The starting design is a 66-residue minibinder whose two helices both face the target, an acidic leucine-rich nuclear phosphoprotein 32 family member from Bilateria. The chain used here may be only one domain of that protein, which belongs to the leucine-rich repeat family.

Target sequence: DTTGRRGVLTPALSFLYSHLPFQVKELVLNNCHSLDGEIDGLDPEYENLEILRMNNVGLLSLSSIPNYSNLRKLEVSYNNISGGLEVLEEKTPNLTHLNLSGNEIKDISTLEPLKNLPHLQSLQLFNCEVATLEAYRESVFTLLPQLTYLDGFDKEDDKEPASSDTEGGSTSTC

Starting design: LSPAQRKHIEIIQEAMRDTVRRYGKAIEKRRAAAPPGDPEVERKTREDMEEMMAILRSDMDAIAKV

Computed backbone of the complex, before any changes:
């Protein structure tokens, strides 16, 4: 196993050395290069992380995410995720916003584990094959009764308000 | 095109019309709540249009794959 990989030791460690992890509330890894469909640099010591953005990084799965119990927003758009959403119940139980746009989600049943995220209010799946299914919106809202917004609109076709950024430190790394 | 392929395309086209309707409602609601020519409303309208166009492009790509 190469999980002690050099990527964890170089860019992520250099960042952590210069910042105190408990102060970091937002981590942006967009457009970083992933190895084998997983990304290095997700340090478990970011225990107060509220926002994680990993758009377009070549992810295949969410299994490498540490337990971030304060995470409320997860963006993983434009990756290669096709399932495995059940890990979010353990890893990010308080998630309120999930962006899976542009991934390989094909079936409504793939979303069933999201029922176990009782605080989930916003889900984005545009540019996923699942969004082209008959009765897509109705099926998702029926499956996830806690959900308020799908693809930026609620059941009444009112637009989701812009979400606020974190109050604390925001950091970007590759 | 087979009847099943035609049905799938019709489903996507209906979703596209619904997308245009929802974004149109949001843009008009924002405009009605602000003075004419408000720069913030114009900026957010442009953002909404860009979002809508990305969704419609994805739908067109899906139609092409049927």
């Amino acid at each position: 196993d190469t999980t002690g990989r050099r990527g964890v030791l170089t860019p992520a460690l250099s960042f952590l050395y210069s910042h105190l992890p408990f102060q970091v509330k937002e981590l942006v890894l967009n457009n970083c290069h992933s190895l084998d469909g997983e990304i290095d640099g997700l340090d478990p010591e970011y225990e107060n992380l509220e926002i994680l953005r990993m758009n377009n990084v070549g992810l295949l799965s969410l299994s490498s995410i540490p337990n971030y119990s304060n995470l409320r927003k997860l963006e993983v758009s434009y990756n290669n995720i096709s399932g495995g959403l059940e890990v979010l119940e353990e890893k990010t139980p308080n998630l309120t916003h999930l962006n899976l746009s542009g991934n390989e989600i094909k079936d409504i049943s793939t979303l069933e584990p999201l029922k176990n995220l009782p605080h989930l209010q916003s889900l984005q799946l545009f540019n996923c094959e699942v969004a082209t299914l008959e009765a897509y919106r109705e099926s998702v809202f029926t499956l996830l009764p806690q959900l308020t917004y799908l693809d930026g609109f609620d059941k009444e076709d009112d637009k989701e308000p812009a979400s606020s950024d974190t109050e604390g430190g925001s950091t970007s790394t590759c | 095109l087979s009847p099943a392929q035609r049905k799938h395309i019709e489903i996507i086209q209906e979703a596209m019309r619904d997308t245009v309707r929802r974004y149109g409602k949001a843009i008009e609601k924002r405009r009605a709540a602000a003075p004419p020519g408000d720069p913030e409303v114009e900026r957010k309208t442009r953002e909404d249009m860009e979002e809508m166009m990305a969704i419609l492009r994805s739908d067109m790509d899906a139609i092409a794959k049927v």

Every structure here is modelled, and every verdict on binding comes from a computed estimate of the interface; nothing is measured.

In the starting model, helix 1 of the binder carries most of the contacts. Near its beginning, Ile11 and Ile12 lie against the target's Glu134 and Thr132. Further along, Arg22 pairs with the target's Asp157, Tyr23 rests on Phe153 and Lys159, and Lys25 and Lys29 form salt bridges with Asp158. Lys25 also hydrogen-bonds to the backbone of Glu156, and Ala26 touches Lys159. On helix 2, Asp48 and Glu51 pair with the target's Lys159, Ile55 packs on Phe126, and Ser58 packs on and hydrogen-bonds to Asn127. This design is the first incumbent, the running best against which each mutant is compared.

The first mutant carries R22M. The binder's Arg22 forms a salt bridge with the target's Asp157 and packs on Arg137, Phe153 and Asp157, although its charge also sits close to the like charge of Arg137. The mutant is expected to be a much weaker binder, and the incumbent stays. The model no longer places it reliably on the target, so no new contacts can be read. Methionine has no charge to offer Asp157, which probably matters here.

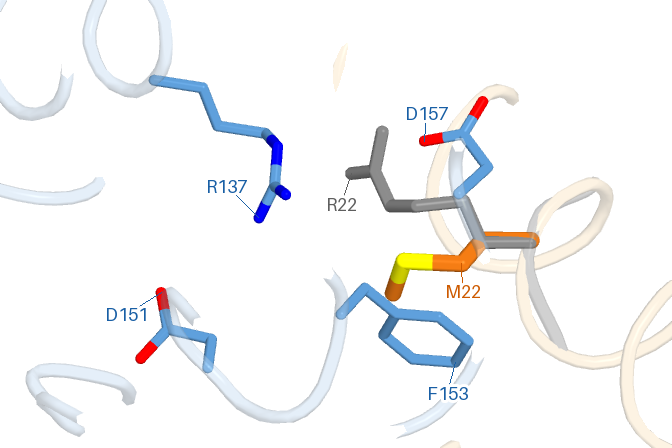
The R22M mutation laid onto the earlier design's pose, with the old side chain in gray, the new one in orange and the target's Arg137, Asp151, Phe153 and Asp157 in blue. Only one of the repeated predictions is pictured each time, with dashes for its possible hydrogen bonds; only those that persist from model to model count as bonds in the text.

R22Q/A54G changes the same arginine together with Ala54 on helix 2, a residue that only grazes the target's Phe126. This mutant scores far below the incumbent, which is kept. Again there is no dependable placement to interpret. Glutamine is polar but uncharged, so the lost pairing with Asp157 may contribute; the part played by Gly54 cannot be separated.

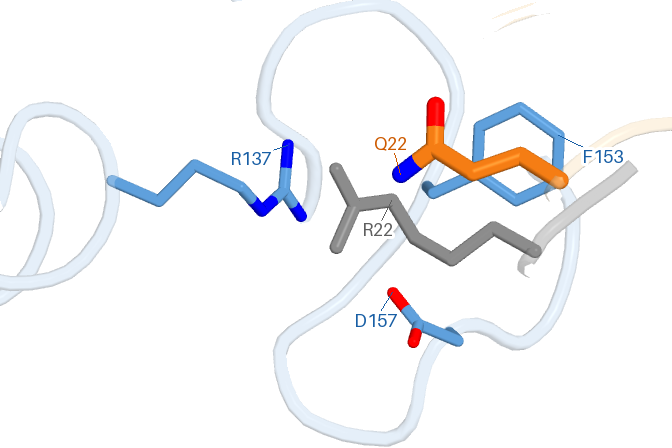
The R22Q mutation beside the target's Arg137, Phe153 and Asp157.

Near the start of helix 1, I11T replaces an isoleucine that packs on the target's Glu134. The mutant is predicted to bind about as well as the incumbent, so the incumbent remains in place. Thr11 still packs on Glu134. Since the contact survives, the small change in the prediction is unsurprising.

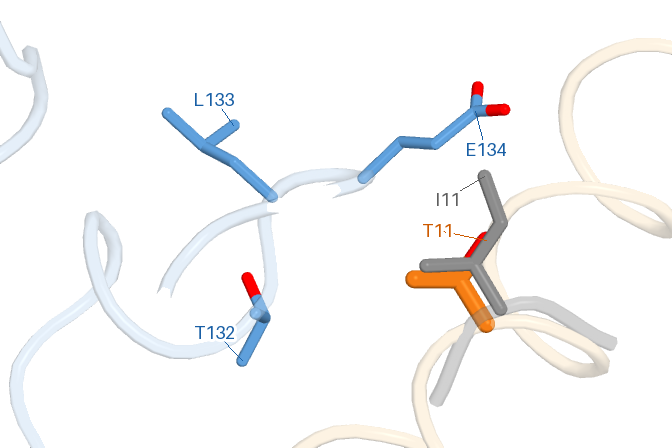
The I11T mutation beside the target's Thr132, Leu133 and Glu134.

I12A trims the neighbouring isoleucine, which packs on the target's Thr132. It is predicted to bind far worse, and the incumbent is unchanged. The model gives no trustworthy position for this mutant on the target. Alanine keeps the nonpolar character but is much smaller, which suggests that the lost bulk matters.

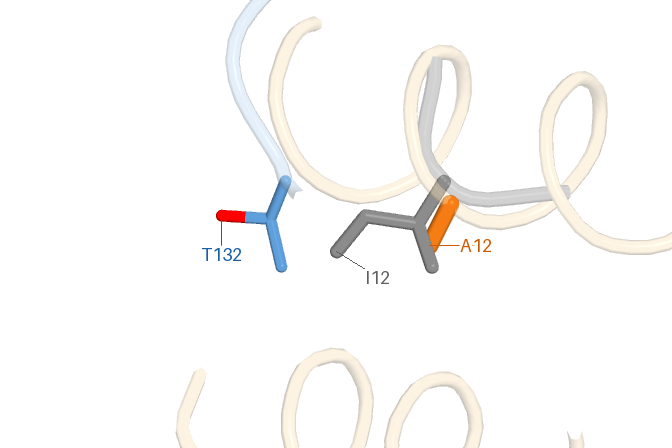
The I12A mutation laid onto the earlier design's pose, beside the target's Thr132.

R22Y returns to the arginine that pairs with the target's Asp157, this time putting an aromatic ring in its place. Far below the incumbent is where this mutant scores, so it is not carried forward. Its position on the target is too uncertain to describe. Tyrosine has size and a polar group but normally no positive charge, which fits the idea that Asp157 wants a charged partner.

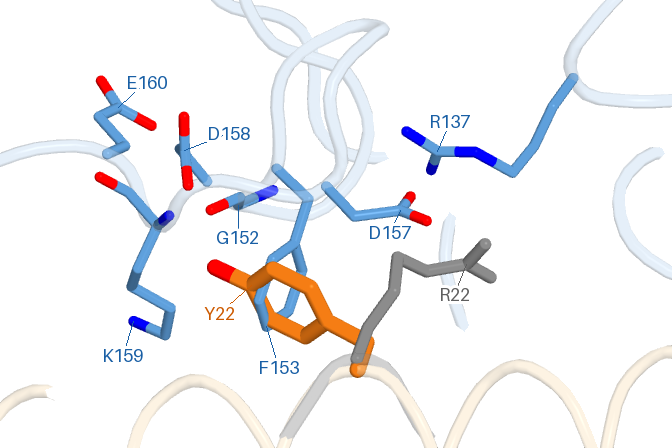
The R22Y mutation laid onto the earlier design's pose, beside the target's Arg137, Gly152, Phe153, Asp157, Asp158, Lys159 and Glu160.

H8L/I11Y alters two helix 1 residues: His8, which has only slight contact with the target's Thr132, and Ile11, which packs on Glu134. The pair is expected to make a much weaker binder, and the incumbent stands. With no reliable pose, the contacts cannot say why, nor which of the two mutations is responsible.

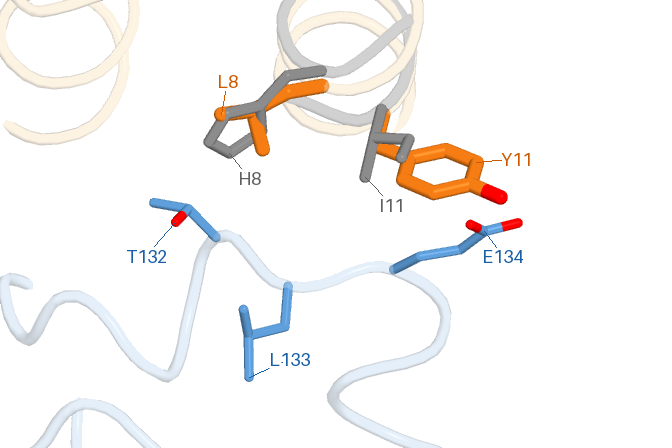
The H8L/I11Y mutations laid onto the earlier design's pose, beside the target's Thr132, Leu133 and Glu134.

I12K puts a long, charged side chain where Ile12 packs on the target's Thr132. The mutant is predicted to bind worse, though not drastically so, and the incumbent is retained. Lys12 has only marginal contact with Thr132. Elsewhere, Ile11 loses its packing on Glu134 and Ser58 its packing on Asn127, while His8 gains packing on Thr132 and Asp48 on Lys159. A charged lysine is probably a poor substitute for a nonpolar side chain here.

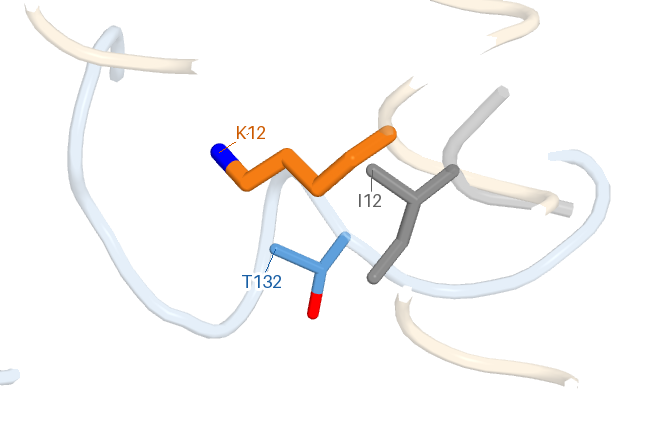
The I12K mutation beside the target's Thr132.

On helix 2, I55R replaces an isoleucine that packs on the target's Phe126. This mutant scores above the incumbent and becomes the new one. Arg55 keeps the packing on Phe126 and adds a hydrogen bond to the backbone of Asp151, while Asp48 now also packs on Lys159. A likely reason is that arginine is long enough to cover the ring and polar enough to bond beyond it.

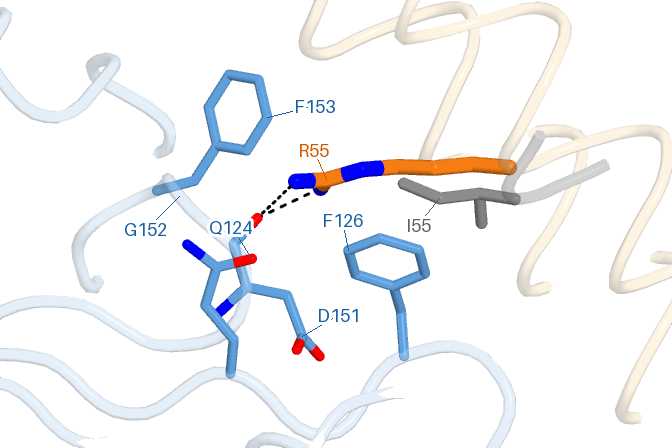
The I55R mutation beside the target's Gln124, Phe126, Asp151, Gly152 and Phe153.

With Arg55 in place, D48F changes a helix 2 aspartate that packs on the target's Lys159 and forms a salt bridge with it. The mutant is expected to be a weaker binder, so Asp48 stays in the incumbent. Phe48 still packs on Lys159, but the salt bridge is gone, and the binder's Ala26 loses its contact with the same lysine. Giving up a negative charge beside a positive one may be part of the cost.

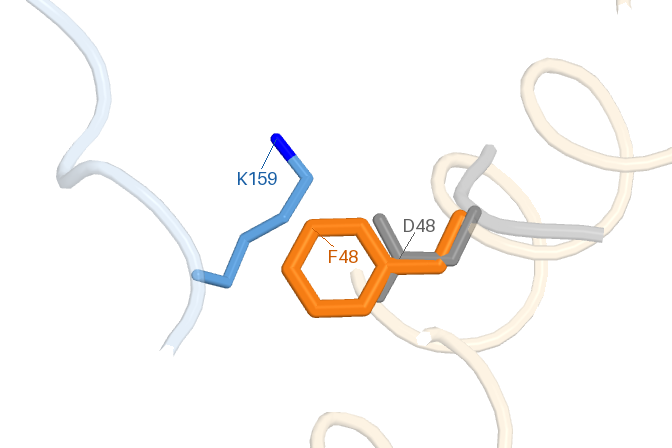
The D48F mutation beside the target's Lys159.

R22H tries histidine in place of the arginine that packs on the target's Arg137, Phe153 and Asp157 and pairs with the last of these. It is predicted to bind far worse, and the incumbent holds. Here the model does show contacts: His22 packs on the same three residues and hydrogen-bonds to Asp157, but the salt bridge is absent. Because histidine is mostly uncharged at neutral pH, the missing full charge is the likeliest explanation.

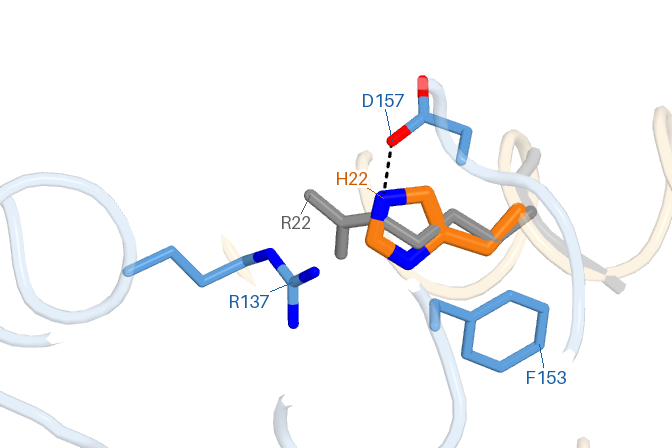
The R22H mutation beside the target's Arg137, Phe153 and Asp157.

S58N enlarges a small polar residue on helix 2 that packs on and hydrogen-bonds to the target's Asn127. Below the incumbent again, this mutant is set aside as a predicted weaker binder. Asn58 packs on Phe126 instead, and both contacts with Asn127 disappear. Placing a polar side chain against an aromatic ring probably does not repay the lost hydrogen bond.

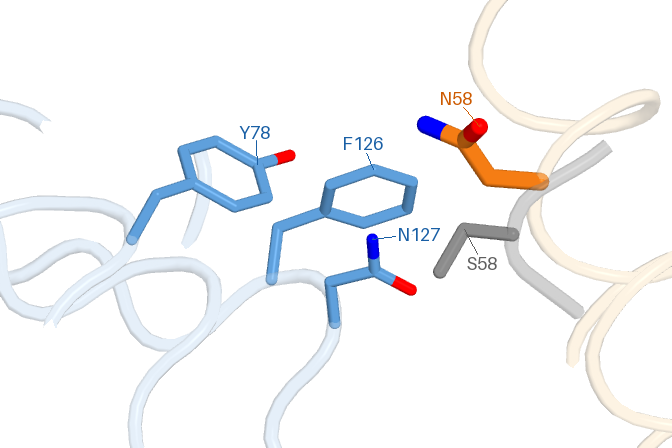
The S58N mutation beside the target's Tyr78, Phe126 and Asn127.

I11T is now made on the incumbent that carries Arg55; as before, Ile11 packs on the target's Glu134. The mutant is predicted to bind better and becomes the incumbent. Thr11 packs on Glu134 just as the isoleucine does, so the listed contacts do not explain the gain, or why the same mutation makes little difference in the starting design.

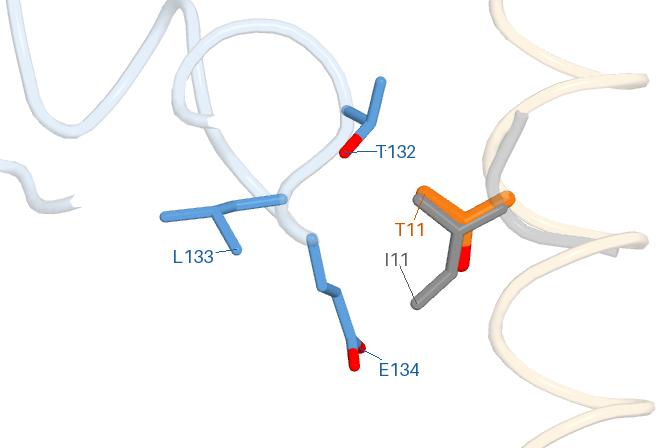
The I11T mutation, made with Arg55 present, beside the target's Thr132, Leu133 and Glu134.

S58Y/D59F brings two aromatic residues to helix 2. Ser58 packs on the target's Phe126 and Asn127 and hydrogen-bonds to Asn127, while Asp59 has only a slight contact with Phe126. The double mutant scores above the incumbent and replaces it. Tyr58 packs on Asn127 and Cys128 and hydrogen-bonds to the backbone of Cys128 and Glu129; Phe59 packs on Thr132. Arg55 also gains packing on Asp151, although Glu51 loses its salt bridge with Lys159. The larger side chains probably cover more of the target, but the two contributions are not separated.

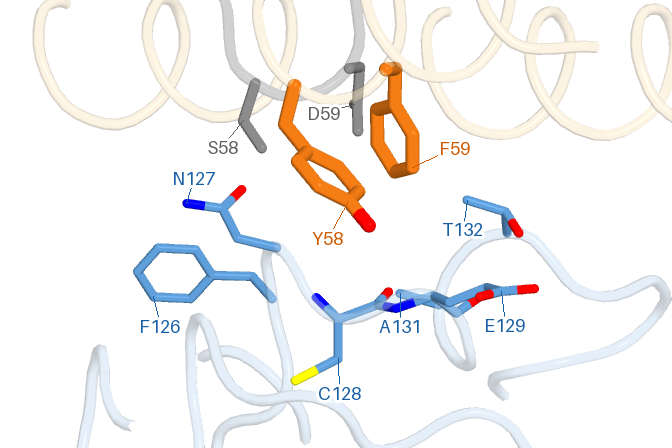
The S58Y/D59F mutations beside the target's Phe126, Asn127, Cys128, Glu129, Ala131 and Thr132.

K7Y/F59T changes Lys7 on helix 1, which forms a salt bridge with the target's Glu134, and the new Phe59, which packs on Thr132. This mutant is expected to be a much weaker binder, and the incumbent keeps both residues. Tyr7 finds no lasting contact, and Thr59 packs on Phe126 instead. His8 loses its hydrogen bond to the backbone of Thr132, and Tyr58 loses the one to the backbone of Cys128, while Glu51 regains its salt bridge with Lys159. Lost charge at one site and lost aromatic bulk at the other could both contribute.

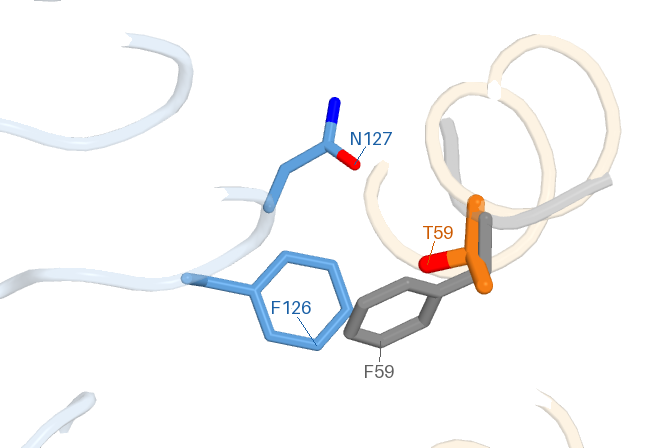
The F59T mutation beside the target's Phe126 and Asn127, with the old binder laid onto the new pose.

H8R replaces a histidine that hydrogen-bonds to the target's Thr132, through both its side chain and its backbone. The mutant is predicted to bind about equally well, and the incumbent is not replaced. Arg8 makes the same two kinds of hydrogen bond. Ile12 loses its packing on Thr132 while Glu51 regains its salt bridge with Lys159, changes that may offset each other.

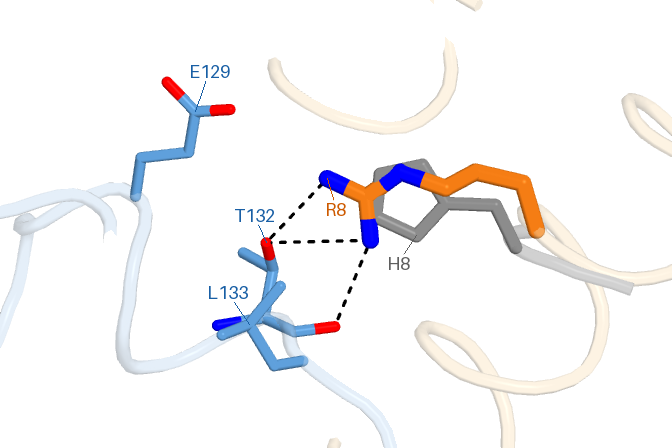
The H8R mutation beside the target's Glu129, Thr132 and Leu133.

R22Y is made again, now with Thr11, Arg55, Tyr58 and Phe59 present. Arg22 still pairs with the target's Asp157 and packs on Arg137 and Phe153. As on the starting design, the mutant is predicted to bind far worse, and the incumbent stays. The model again cannot settle on a position for it. The likely reason is also the same: tyrosine does not supply arginine's positive charge.

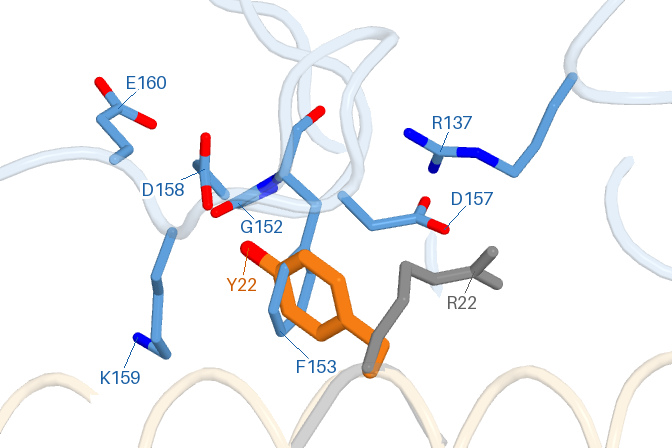
The R22Y mutation on the later design, laid onto the earlier design's pose, beside the target's Arg137, Gly152, Phe153, Asp157, Asp158, Lys159 and Glu160.

T11Y/D48W pairs a change at Thr11, which packs on the target's Glu134, with one at Asp48, which packs on and forms a salt bridge with Lys159. Its predicted binding is level with the incumbent's, which remains. Tyr11 packs on Glu134 and hydrogen-bonds to it; Trp48 keeps only the packing on Lys159. Glu51 regains a salt bridge with that lysine, but Lys7 loses its own with Glu134 and Tyr58 its packing on Cys128. Gains and losses may roughly balance.

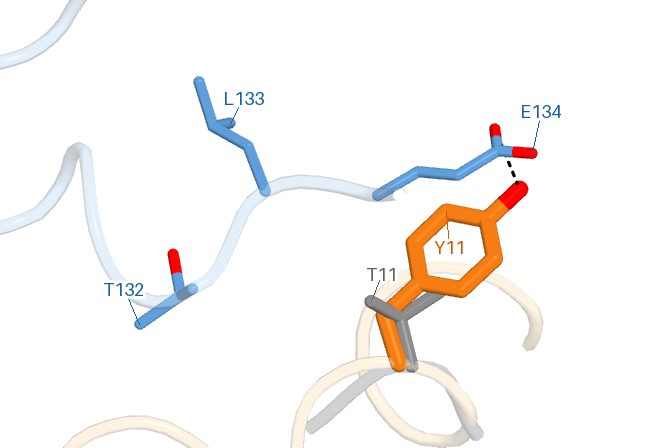
The T11Y mutation beside the target's Thr132, Leu133 and Glu134.

Y23F/Y58F removes a hydroxyl from each of two tyrosines. Tyr23 packs on the target's Phe153 and Lys159; Tyr58 packs on Asn127 and Cys128 and hydrogen-bonds to the backbone of Cys128 and Glu129. The double mutant scores about the same as the incumbent, so nothing is carried forward. Phe23 keeps Phe153 but loses Lys159, while Phe58 loses the hydrogen bonds and adds packing on Thr132. The aromatic rings may matter more than the hydroxyls, though opposing effects could be hidden in the pair.

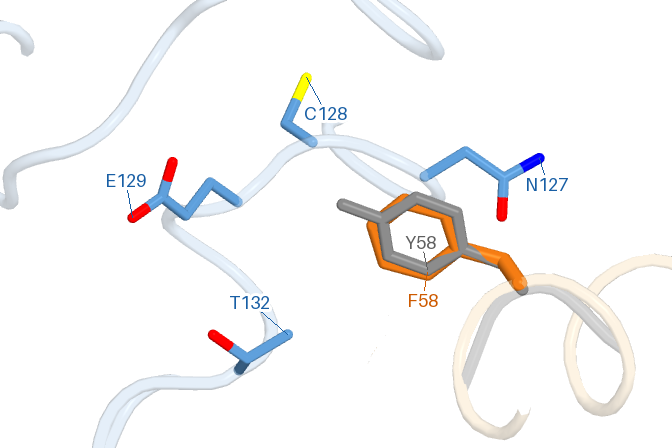
The Y58F mutation beside the target's Asn127, Cys128, Glu129 and Thr132.

K29I removes a helix 1 lysine that forms a salt bridge with the target's Asp158. The mutant is predicted to bind about as well as the incumbent, which keeps its lysine. Ile29 has only a faint contact with Asp158. The binder's Lys25 also pairs with that aspartate, which may be why the loss costs little.

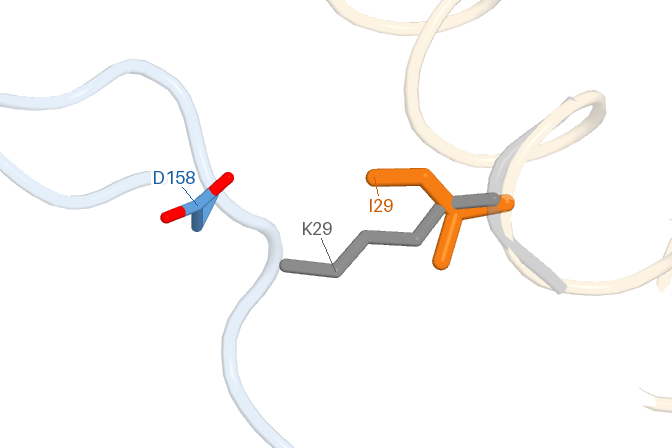
The K29I mutation beside the target's Asp158.

The overall best is therefore the starting design with I11T, I55R, S58Y and D59F, and it is predicted to be a far stronger binder than the start.

Final design: LSPAQRKHIETIQEAMRDTVRRYGKAIEKRRAAAPPGDPEVERKTREDMEEMMARLRYFMDAIAKV

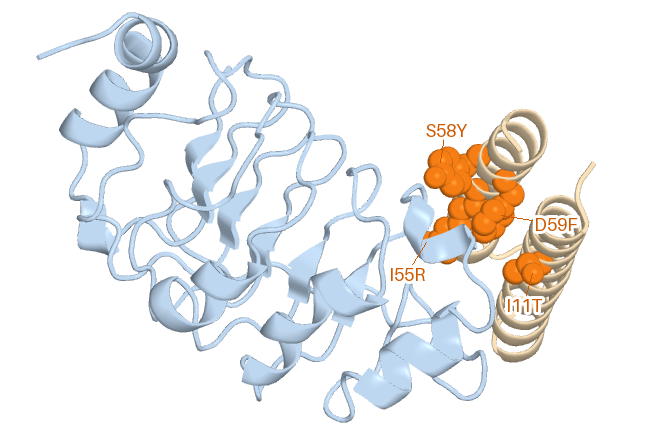
The whole final complex, with the target in pale blue, the binder in pale orange and the side chains that differ from the start as orange spheres.

What this target wants, as far as the predictions show, is a charged helix 1 and a helix 2 that ends in aromatic residues. The firmest preference is for arginine at position 22, facing the target's Asp157: methionine, tyrosine and histidine are each predicted to be far worse, as is glutamine in its double mutant. Packing alone does not rescue histidine, so a full positive charge is the safest choice.

Position 12 favors a bulky nonpolar side chain near Thr132; alanine and lysine are both predicted to weaken binding, although the H8R mutant loses that packing at no clear cost. At position 55, arginine is favored over isoleucine because it can cover Phe126 and also reach the backbone of Asp151. Position 58 appears to suit an aromatic ring against Asn127 and Cys128, and asparagine is best avoided there. Phenylalanine at 59 looks useful against Thr132, but it is only ever tested alongside other changes, as is the loss of Lys7.

Threonine at position 11 is level with isoleucine or better, depending on the background, while tyrosine there gives mixed results in combinations. Aspartate at 48 is favored over phenylalanine beside Lys159, although tryptophan is tolerated together with T11Y. Positions 8 and 29 look more forgiving: arginine can stand in for His8, and Lys29 seems dispensable while Lys25 is present. Overall, the predictions favor keeping positive charge against the acidic Asp157 and Asp158, negative charge near Lys159, and broad side chains over the stretch from Phe126 to Thr132.